Reshaping a minibinder against a Bacillaceae bleomycin resistance protein

We start with a helical minibinder of 93 residues, whose second and fourth helices rest against a bleomycin resistance protein from Bacillaceae.

Target sequence: MIIPIFRIFDIEKTHSFYIKYLGFKMDWKHQYEENMPFYFQVSLNDAVLHLSEHHGDSSPGSAIRIKINELKSYHSLLSEKEYSYSKPAVEKTPWGTIELTVIDPFSNKITFYEEIE

Starting binder: HRRLTARERRRFARIFRRILREYVRRLGPRADDEQARYLAVFDASDAFYDALERDDEGGRLLRRNPYEVFAILYRAGKAFLAAAERRRRRRRQ

From helix 2, the binder's Tyr38, Val41 and Phe42 gather around the target's Phe9, while its Glu34 pairs with target Lys13 and its Tyr49 meets target His55. From helix 4, its Tyr67 and Tyr74 lie against target Met36, and its Tyr74 and Lys78 engage target Glu53. No affinity measurements support what follows; structures and outcomes alike are predictions. Each trial mutates the best binder so far, the incumbent, and is compared with it.

1. With p.Ser45Ala, predicted affinity decreases. The helix 2 serine only grazes target His55, and alanine only grazes target Arg7. Elsewhere, binder Lys78 loses its bonds to the target's Glu53 and Phe9 backbone, which may matter more than the missing hydroxyl.

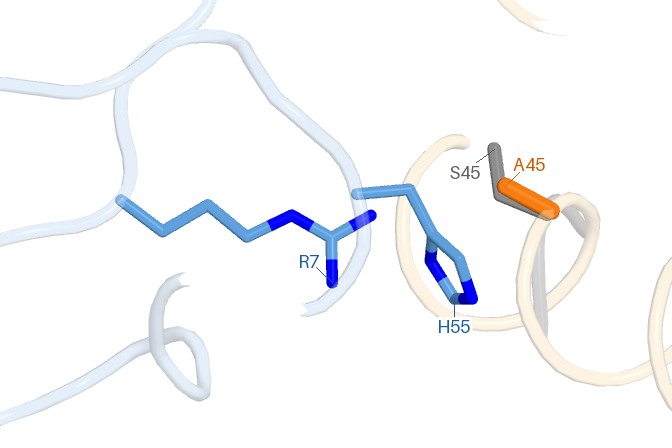
The p.Ser45Ala site with target Arg7 and His55, showing the old side chain in gray, the new in orange and target residues in blue. The close-ups each come from a single predicted structure, whose polar contacts are dashed; some don't hold up in repeat predictions, and the text doesn't count them.

2. The mutation p.Tyr74Trp is predicted to bind worse. Tyrosine fits among target Phe9, Asn35, Met36 and Pro37 and hydrogen-bonds to Glu53. Tryptophan, larger and without that hydroxyl, may not fit, though it yields no reliable placement to inspect.

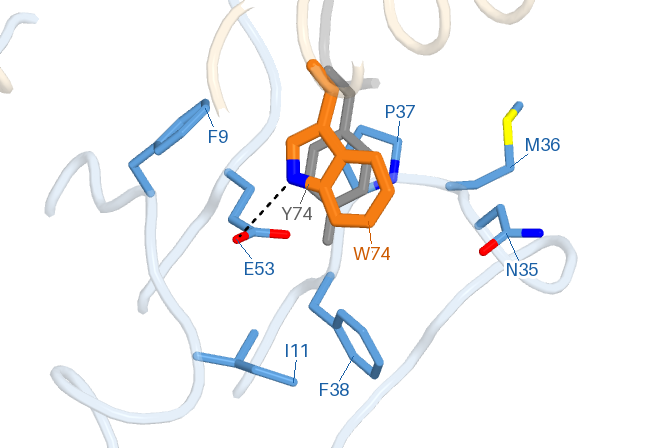
A view of p.Tyr74Trp with target Phe9, Met36, Pro37 and Glu53.

3. Together, p.Glu34Lys/p.Arg75Glu are expected to reduce affinity greatly. Binder Glu34 forms a salt bridge with target Lys13, whereas Arg75, on helix 4, just brushes target Asn35. Lysine facing lysine could repel, but the pose is uncertain and neither charge reversal is tested alone.

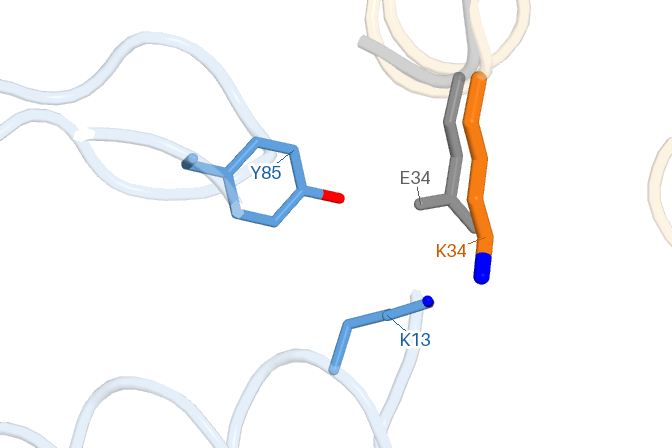
The p.Glu34Lys site near target Lys13 and Tyr85, with the variant overlaid on the earlier pose.

4. The variant p.Tyr49Phe comes out ahead in the prediction and becomes the incumbent. Both rings rest on target His55, so the hydroxyl appears dispensable. Removing it may spare the cost of burying a polar group, though the contacts show no difference.

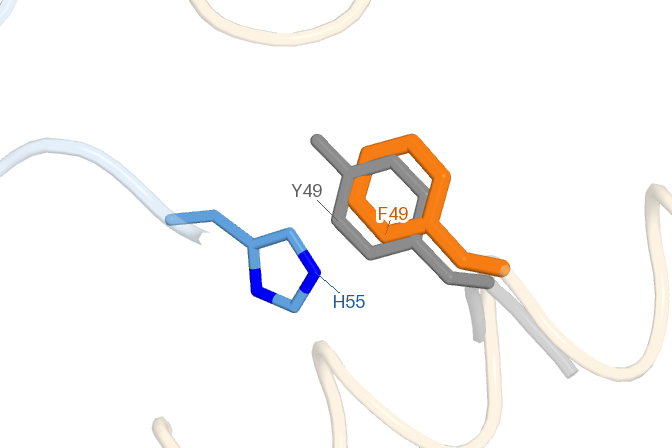
A view of p.Tyr49Phe beside target His55.

5. For p.Leu39Val/p.Arg75Glu, predicted affinity decreases. Leucine, on helix 2, skims target Pro60, Phe106 and Ser107; the shorter valine skims only Ser107. Glutamate sits more loosely on target Asn35 than arginine does, and binder Lys78 loses its polar links. Either mutation could be responsible.

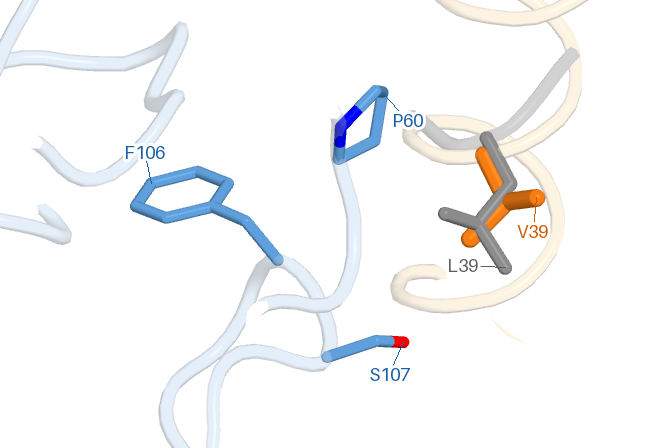
The p.Leu39Val site with target Pro60, Phe106 and Ser107.

6. The mutation p.Tyr67Leu is expected to enhance affinity, and it is carried forward. Tyrosine contacts target Met36, while leucine also reaches Tyr32, suggesting that a branched, nonpolar side chain fits this patch better. Across the interface, binder Tyr38 switches its hydrogen bond from target Asp10 to Lys13.

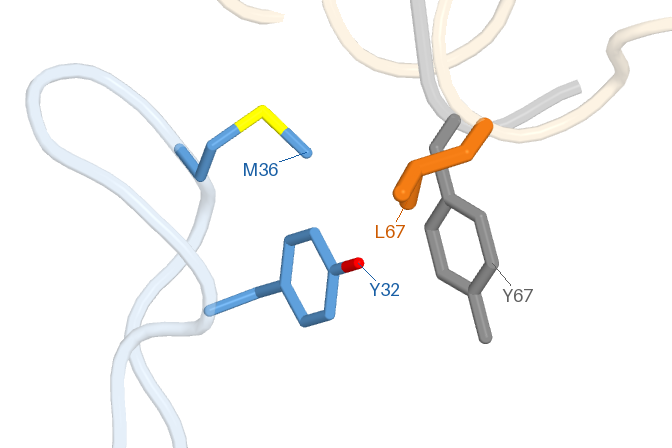
A view of p.Tyr67Leu with target Tyr32 and Met36.

7. The variant p.Arg75Gln comes out behind in the prediction. Glutamine gains packing and a backbone hydrogen bond at target Asn35, which arginine hardly reaches. However, the bonds from binder Tyr38 to target Lys13 and binder Lys78 to target Glu53 disappear, perhaps outweighing that local gain.

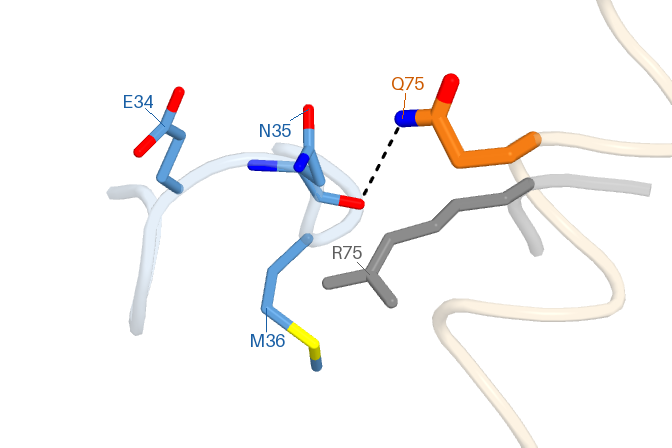
The p.Arg75Gln site with target Glu34, Asn35 and Met36.

8. With p.Ala71Gly/p.Tyr74Gln, the design is predicted to bind far worse. Glycine gives up alanine's close contact with target Met36 and may loosen helix 4. Glutamine keeps the hydrogen bond to target Glu53 but lacks the ring's packing against Asn35, Met36 and Pro37. The pose shifts, so that bond apparently cannot hold it alone.

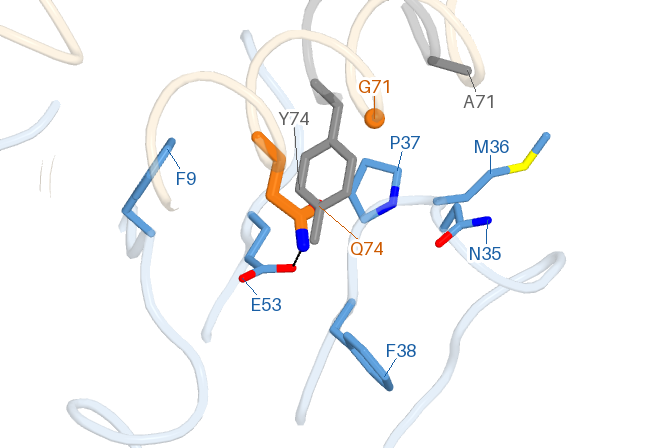
A view of p.Ala71Gly/p.Tyr74Gln with target Asn35, Met36, Pro37 and Glu53.

9. Predicted affinity decreases sharply with p.Gln35Glu/p.Leu39Phe. Binder Gln35 hydrogen-bonds to the backbone of target Pro105, and Leu39 lightly touches target Pro60. Glutamate cannot donate that bond, and phenylalanine might crowd the edge, but without a dependable pose both explanations are guesses.

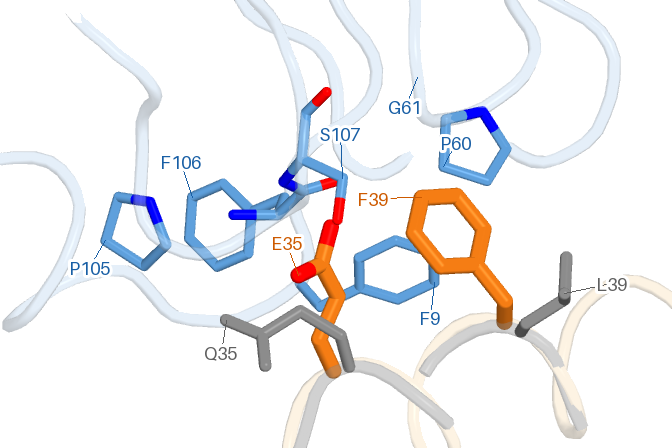
The p.Gln35Glu/p.Leu39Phe sites near target Pro60, Pro105 and Phe106, with the variant overlaid on the earlier pose.

10. The mutation p.Ser45Glu is expected to reduce affinity. Glutamate keeps serine's contact with target His55 and adds a salt bridge to Arg7. Meanwhile, binder Phe42 comes away from target His55 and Ser59, so in this setting the charge pair may come at its neighbor's expense.

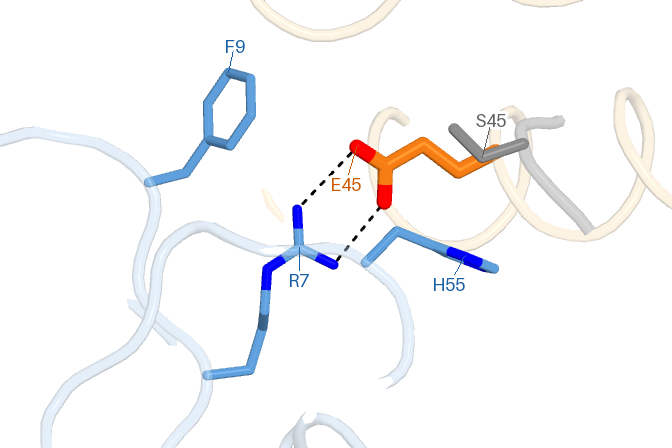
A view of p.Ser45Glu with target Arg7, Phe9 and His55.

11. The variant p.Phe42Ser is predicted to bind worse. Phenylalanine spans target Phe9, His55, Ser59 and Pro60, whereas serine reaches only Pro60. The small polar side chain probably leaves this broad surface poorly covered.

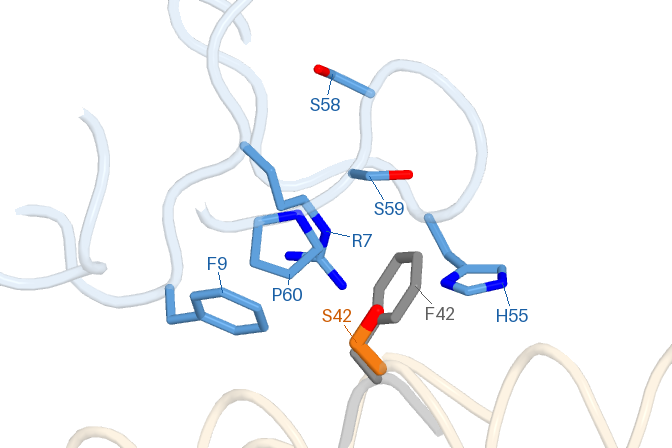
The p.Phe42Ser site with target Phe9, His55, Ser59 and Pro60.

12. With p.Tyr38Leu, the design comes out far behind in the prediction. Tyrosine lies against target Phe9 and Phe106 and hydrogen-bonds to Lys13. Leucine has neither ring nor hydroxyl, a plausible reason why no trustworthy pose emerges.

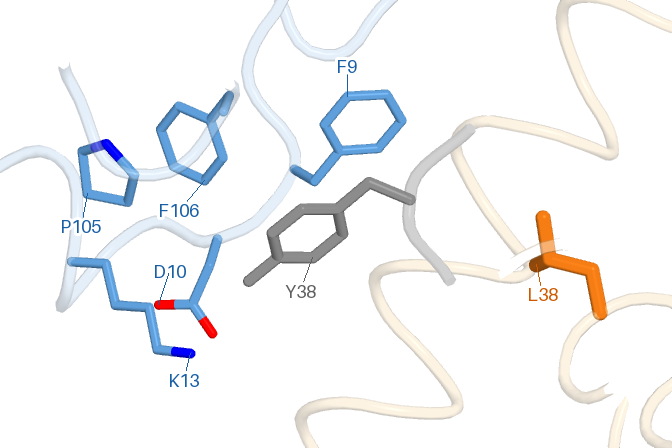
A view of p.Tyr38Leu near target Phe9, Lys13 and Phe106, with the variant overlaid on the earlier pose.

13. Predicted affinity decreases for p.Glu34Thr/p.Asp46Thr. At binder position 46, threonine preserves aspartate's hydrogen bond to target His55. At position 34, the short, neutral threonine forfeits the salt bridge to target Lys13. That is the likelier cause, although the pairing prevents a firm assignment.

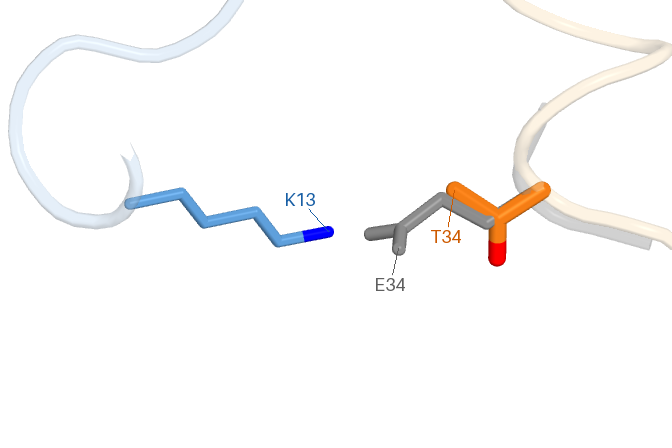
The p.Glu34Thr site beside target Lys13.

14. The pair p.Leu39Gln/p.Phe70Glu is predicted to bind better, and both mutations enter the incumbent. Gln39 stays peripheral, as leucine is. On helix 4, phenylalanine simply leans on target His55, while glutamate contacts Pro37 and hydrogen-bonds to His54 and the His55 backbone. This histidine loop may welcome an acceptor, but neither mutation is isolated.

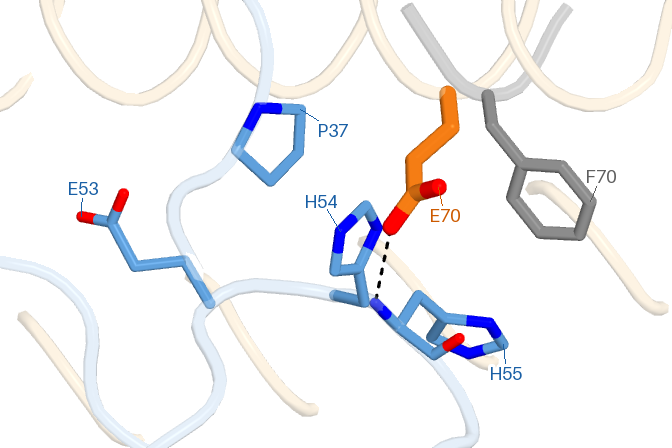
A view of p.Phe70Glu with target Pro37, His54 and His55.

15. The mutation p.Tyr38Val is expected to reduce affinity greatly. In this incumbent, tyrosine covers target Phe9, Pro105 and Phe106 and hydrogen-bonds to Asp10. Valine scarcely reaches the phenylalanines, and binder Lys78 loses its polar links too. As with leucine, an aliphatic side chain seems unable to replace tyrosine.

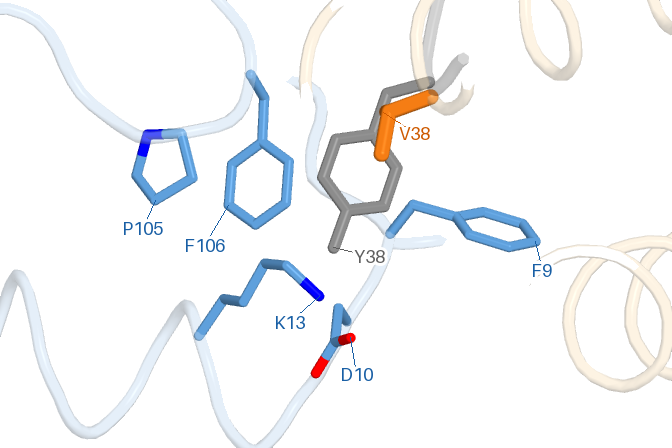
The p.Tyr38Val site with target Phe9, Asp10, Pro105 and Phe106.

16. With p.Phe42Tyr/p.Ser45Glu, predicted affinity increases, and both are kept. The ring stays on target Phe9 and Pro60 but trades Arg7, Ile8 and Phe106 for His55 and Ser59. Unlike serine, glutamate forms a salt bridge with target Arg7 and a hydrogen bond with His55. Since it falls behind alone in trial 10, its value may depend on Tyr42 or the mutations adopted in between.

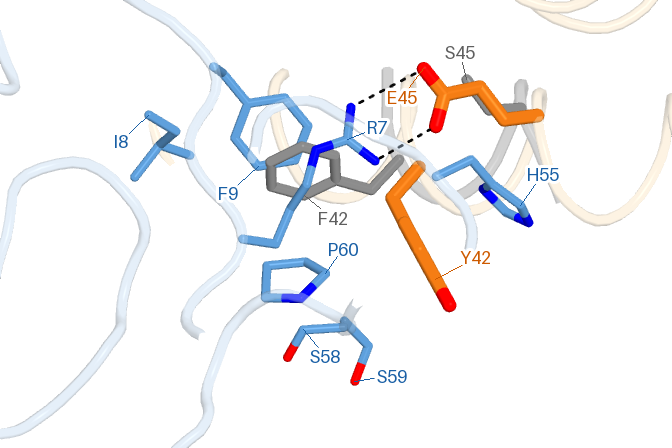
A view of p.Phe42Tyr/p.Ser45Glu with target Arg7, Phe9, His55 and Pro60.

17. The variant p.Tyr42Met/p.Leu67Val is predicted to bind far worse. Methionine retains target Ser59 and Pro60 but loses the ring's contacts with Phe9 and His55. Valine keeps leucine's contact with target Tyr32 and adds Met36, so suspicion falls mainly, though not conclusively, on position 42.

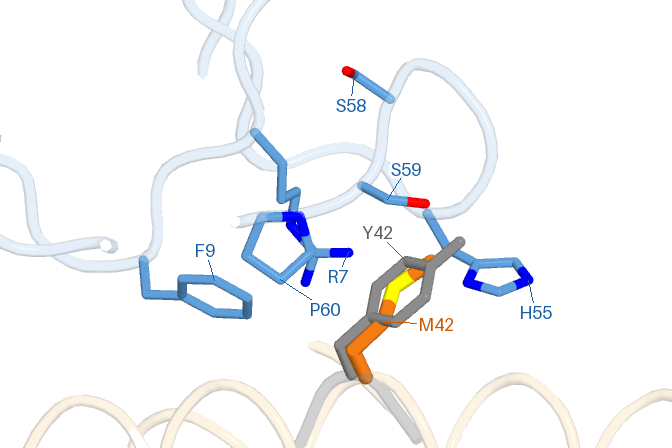
The p.Tyr42Met site with target Phe9, His55, Ser59 and Pro60.

18. The pair p.Tyr42Leu/p.Glu45Lys comes out behind in the prediction. Leucine keeps much of tyrosine's packing but misses target Ser59. Lysine puts a positive charge beside target Arg7, where glutamate supplies a salt bridge, and drops the His55 hydrogen bond. Repulsion and the missing ring could both contribute.

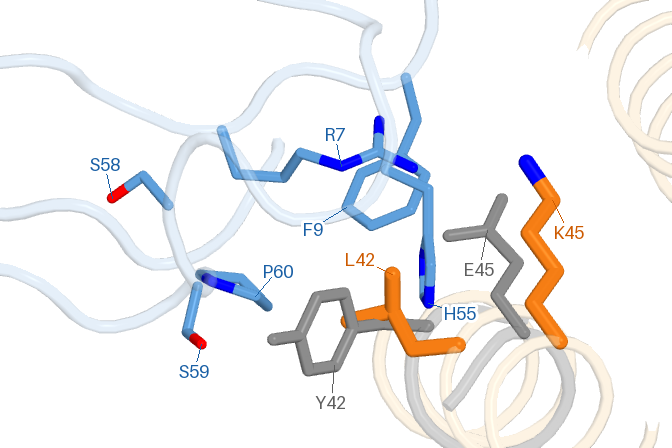
A view of p.Tyr42Leu/p.Glu45Lys with target Arg7, His55 and Ser59.

19. With p.Tyr42Trp/p.Ala71Ser, predicted affinity is essentially unchanged, and the incumbent stays. Tryptophan keeps tyrosine's contacts, reaches target Arg7 and adds hydrogen bonds to His55 and the Ser58 backbone. Serine, like alanine, sits against target Met36. The richer contacts bring no net gain, and the two mutations might offset each other.

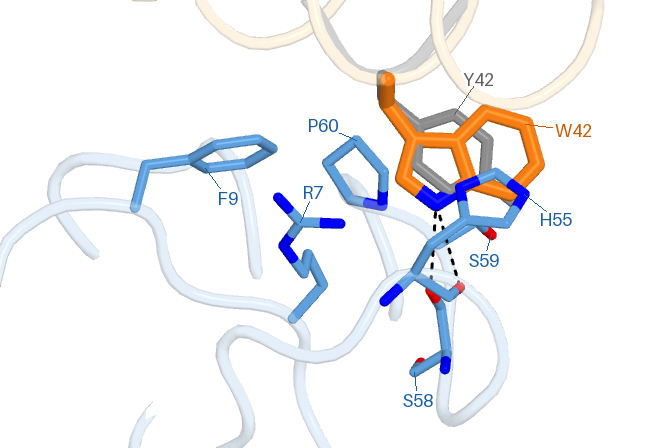
The p.Tyr42Trp site with target Arg7, His55 and Ser58.

The best design overall comes from trial 16 and carries p.Leu39Gln/p.Phe42Tyr/p.Ser45Glu/p.Tyr49Phe/p.Tyr67Leu/p.Phe70Glu. It is predicted to bind far better than the start, with a confidently modelled interface.

Final binder: HRRLTARERRRFARIFRRILREYVRRLGPRADDEQARYQAVYDAEDAFFDALERDDEGGRLLRRNPLEVEAILYRAGKAFLAAAERRRRRRRQ

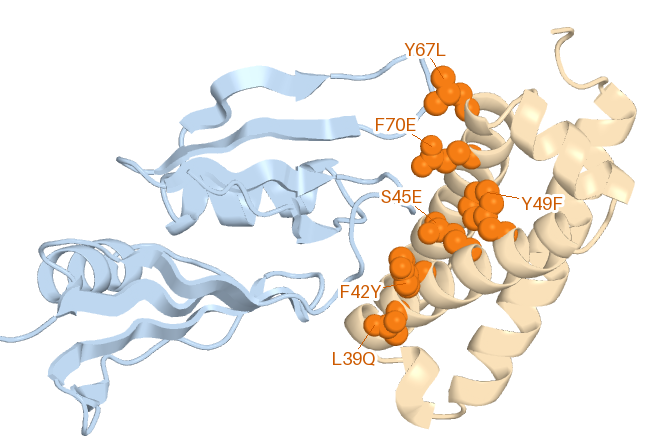
The final complex, with the target in pale blue, the binder in pale orange and side chains that differ from the start as orange spheres.

So what does this target want? The predictions favor an aromatic core on the binder: tyrosine at 38 against target Phe9 and Phe106, a ring at 42 between target Phe9 and Pro60, and tyrosine at 74 covering target Met36 and Pro37 while bonding to Glu53. Beside that core, they prefer phenylalanine to tyrosine at 49, and leucine to tyrosine at 67.

Around the rim, they favor matched polar partners: binder Glu34 for target Lys13, Gln35 for the target backbone near Pro105, Glu70 for target His54 and His55, and Lys78 for target Glu53. Binder Glu45 suits target Arg7 only in the final setting, alongside Tyr42. Much of this polar evidence comes from paired mutations and is less certain.

The predictions argue against aliphatic residues at binder position 38, nonaromatic ones at 42, tryptophan at 74, and probably lysines facing the target's Lys13 or Arg7. They also caution against a new hydrogen bond or salt bridge that costs established contacts elsewhere.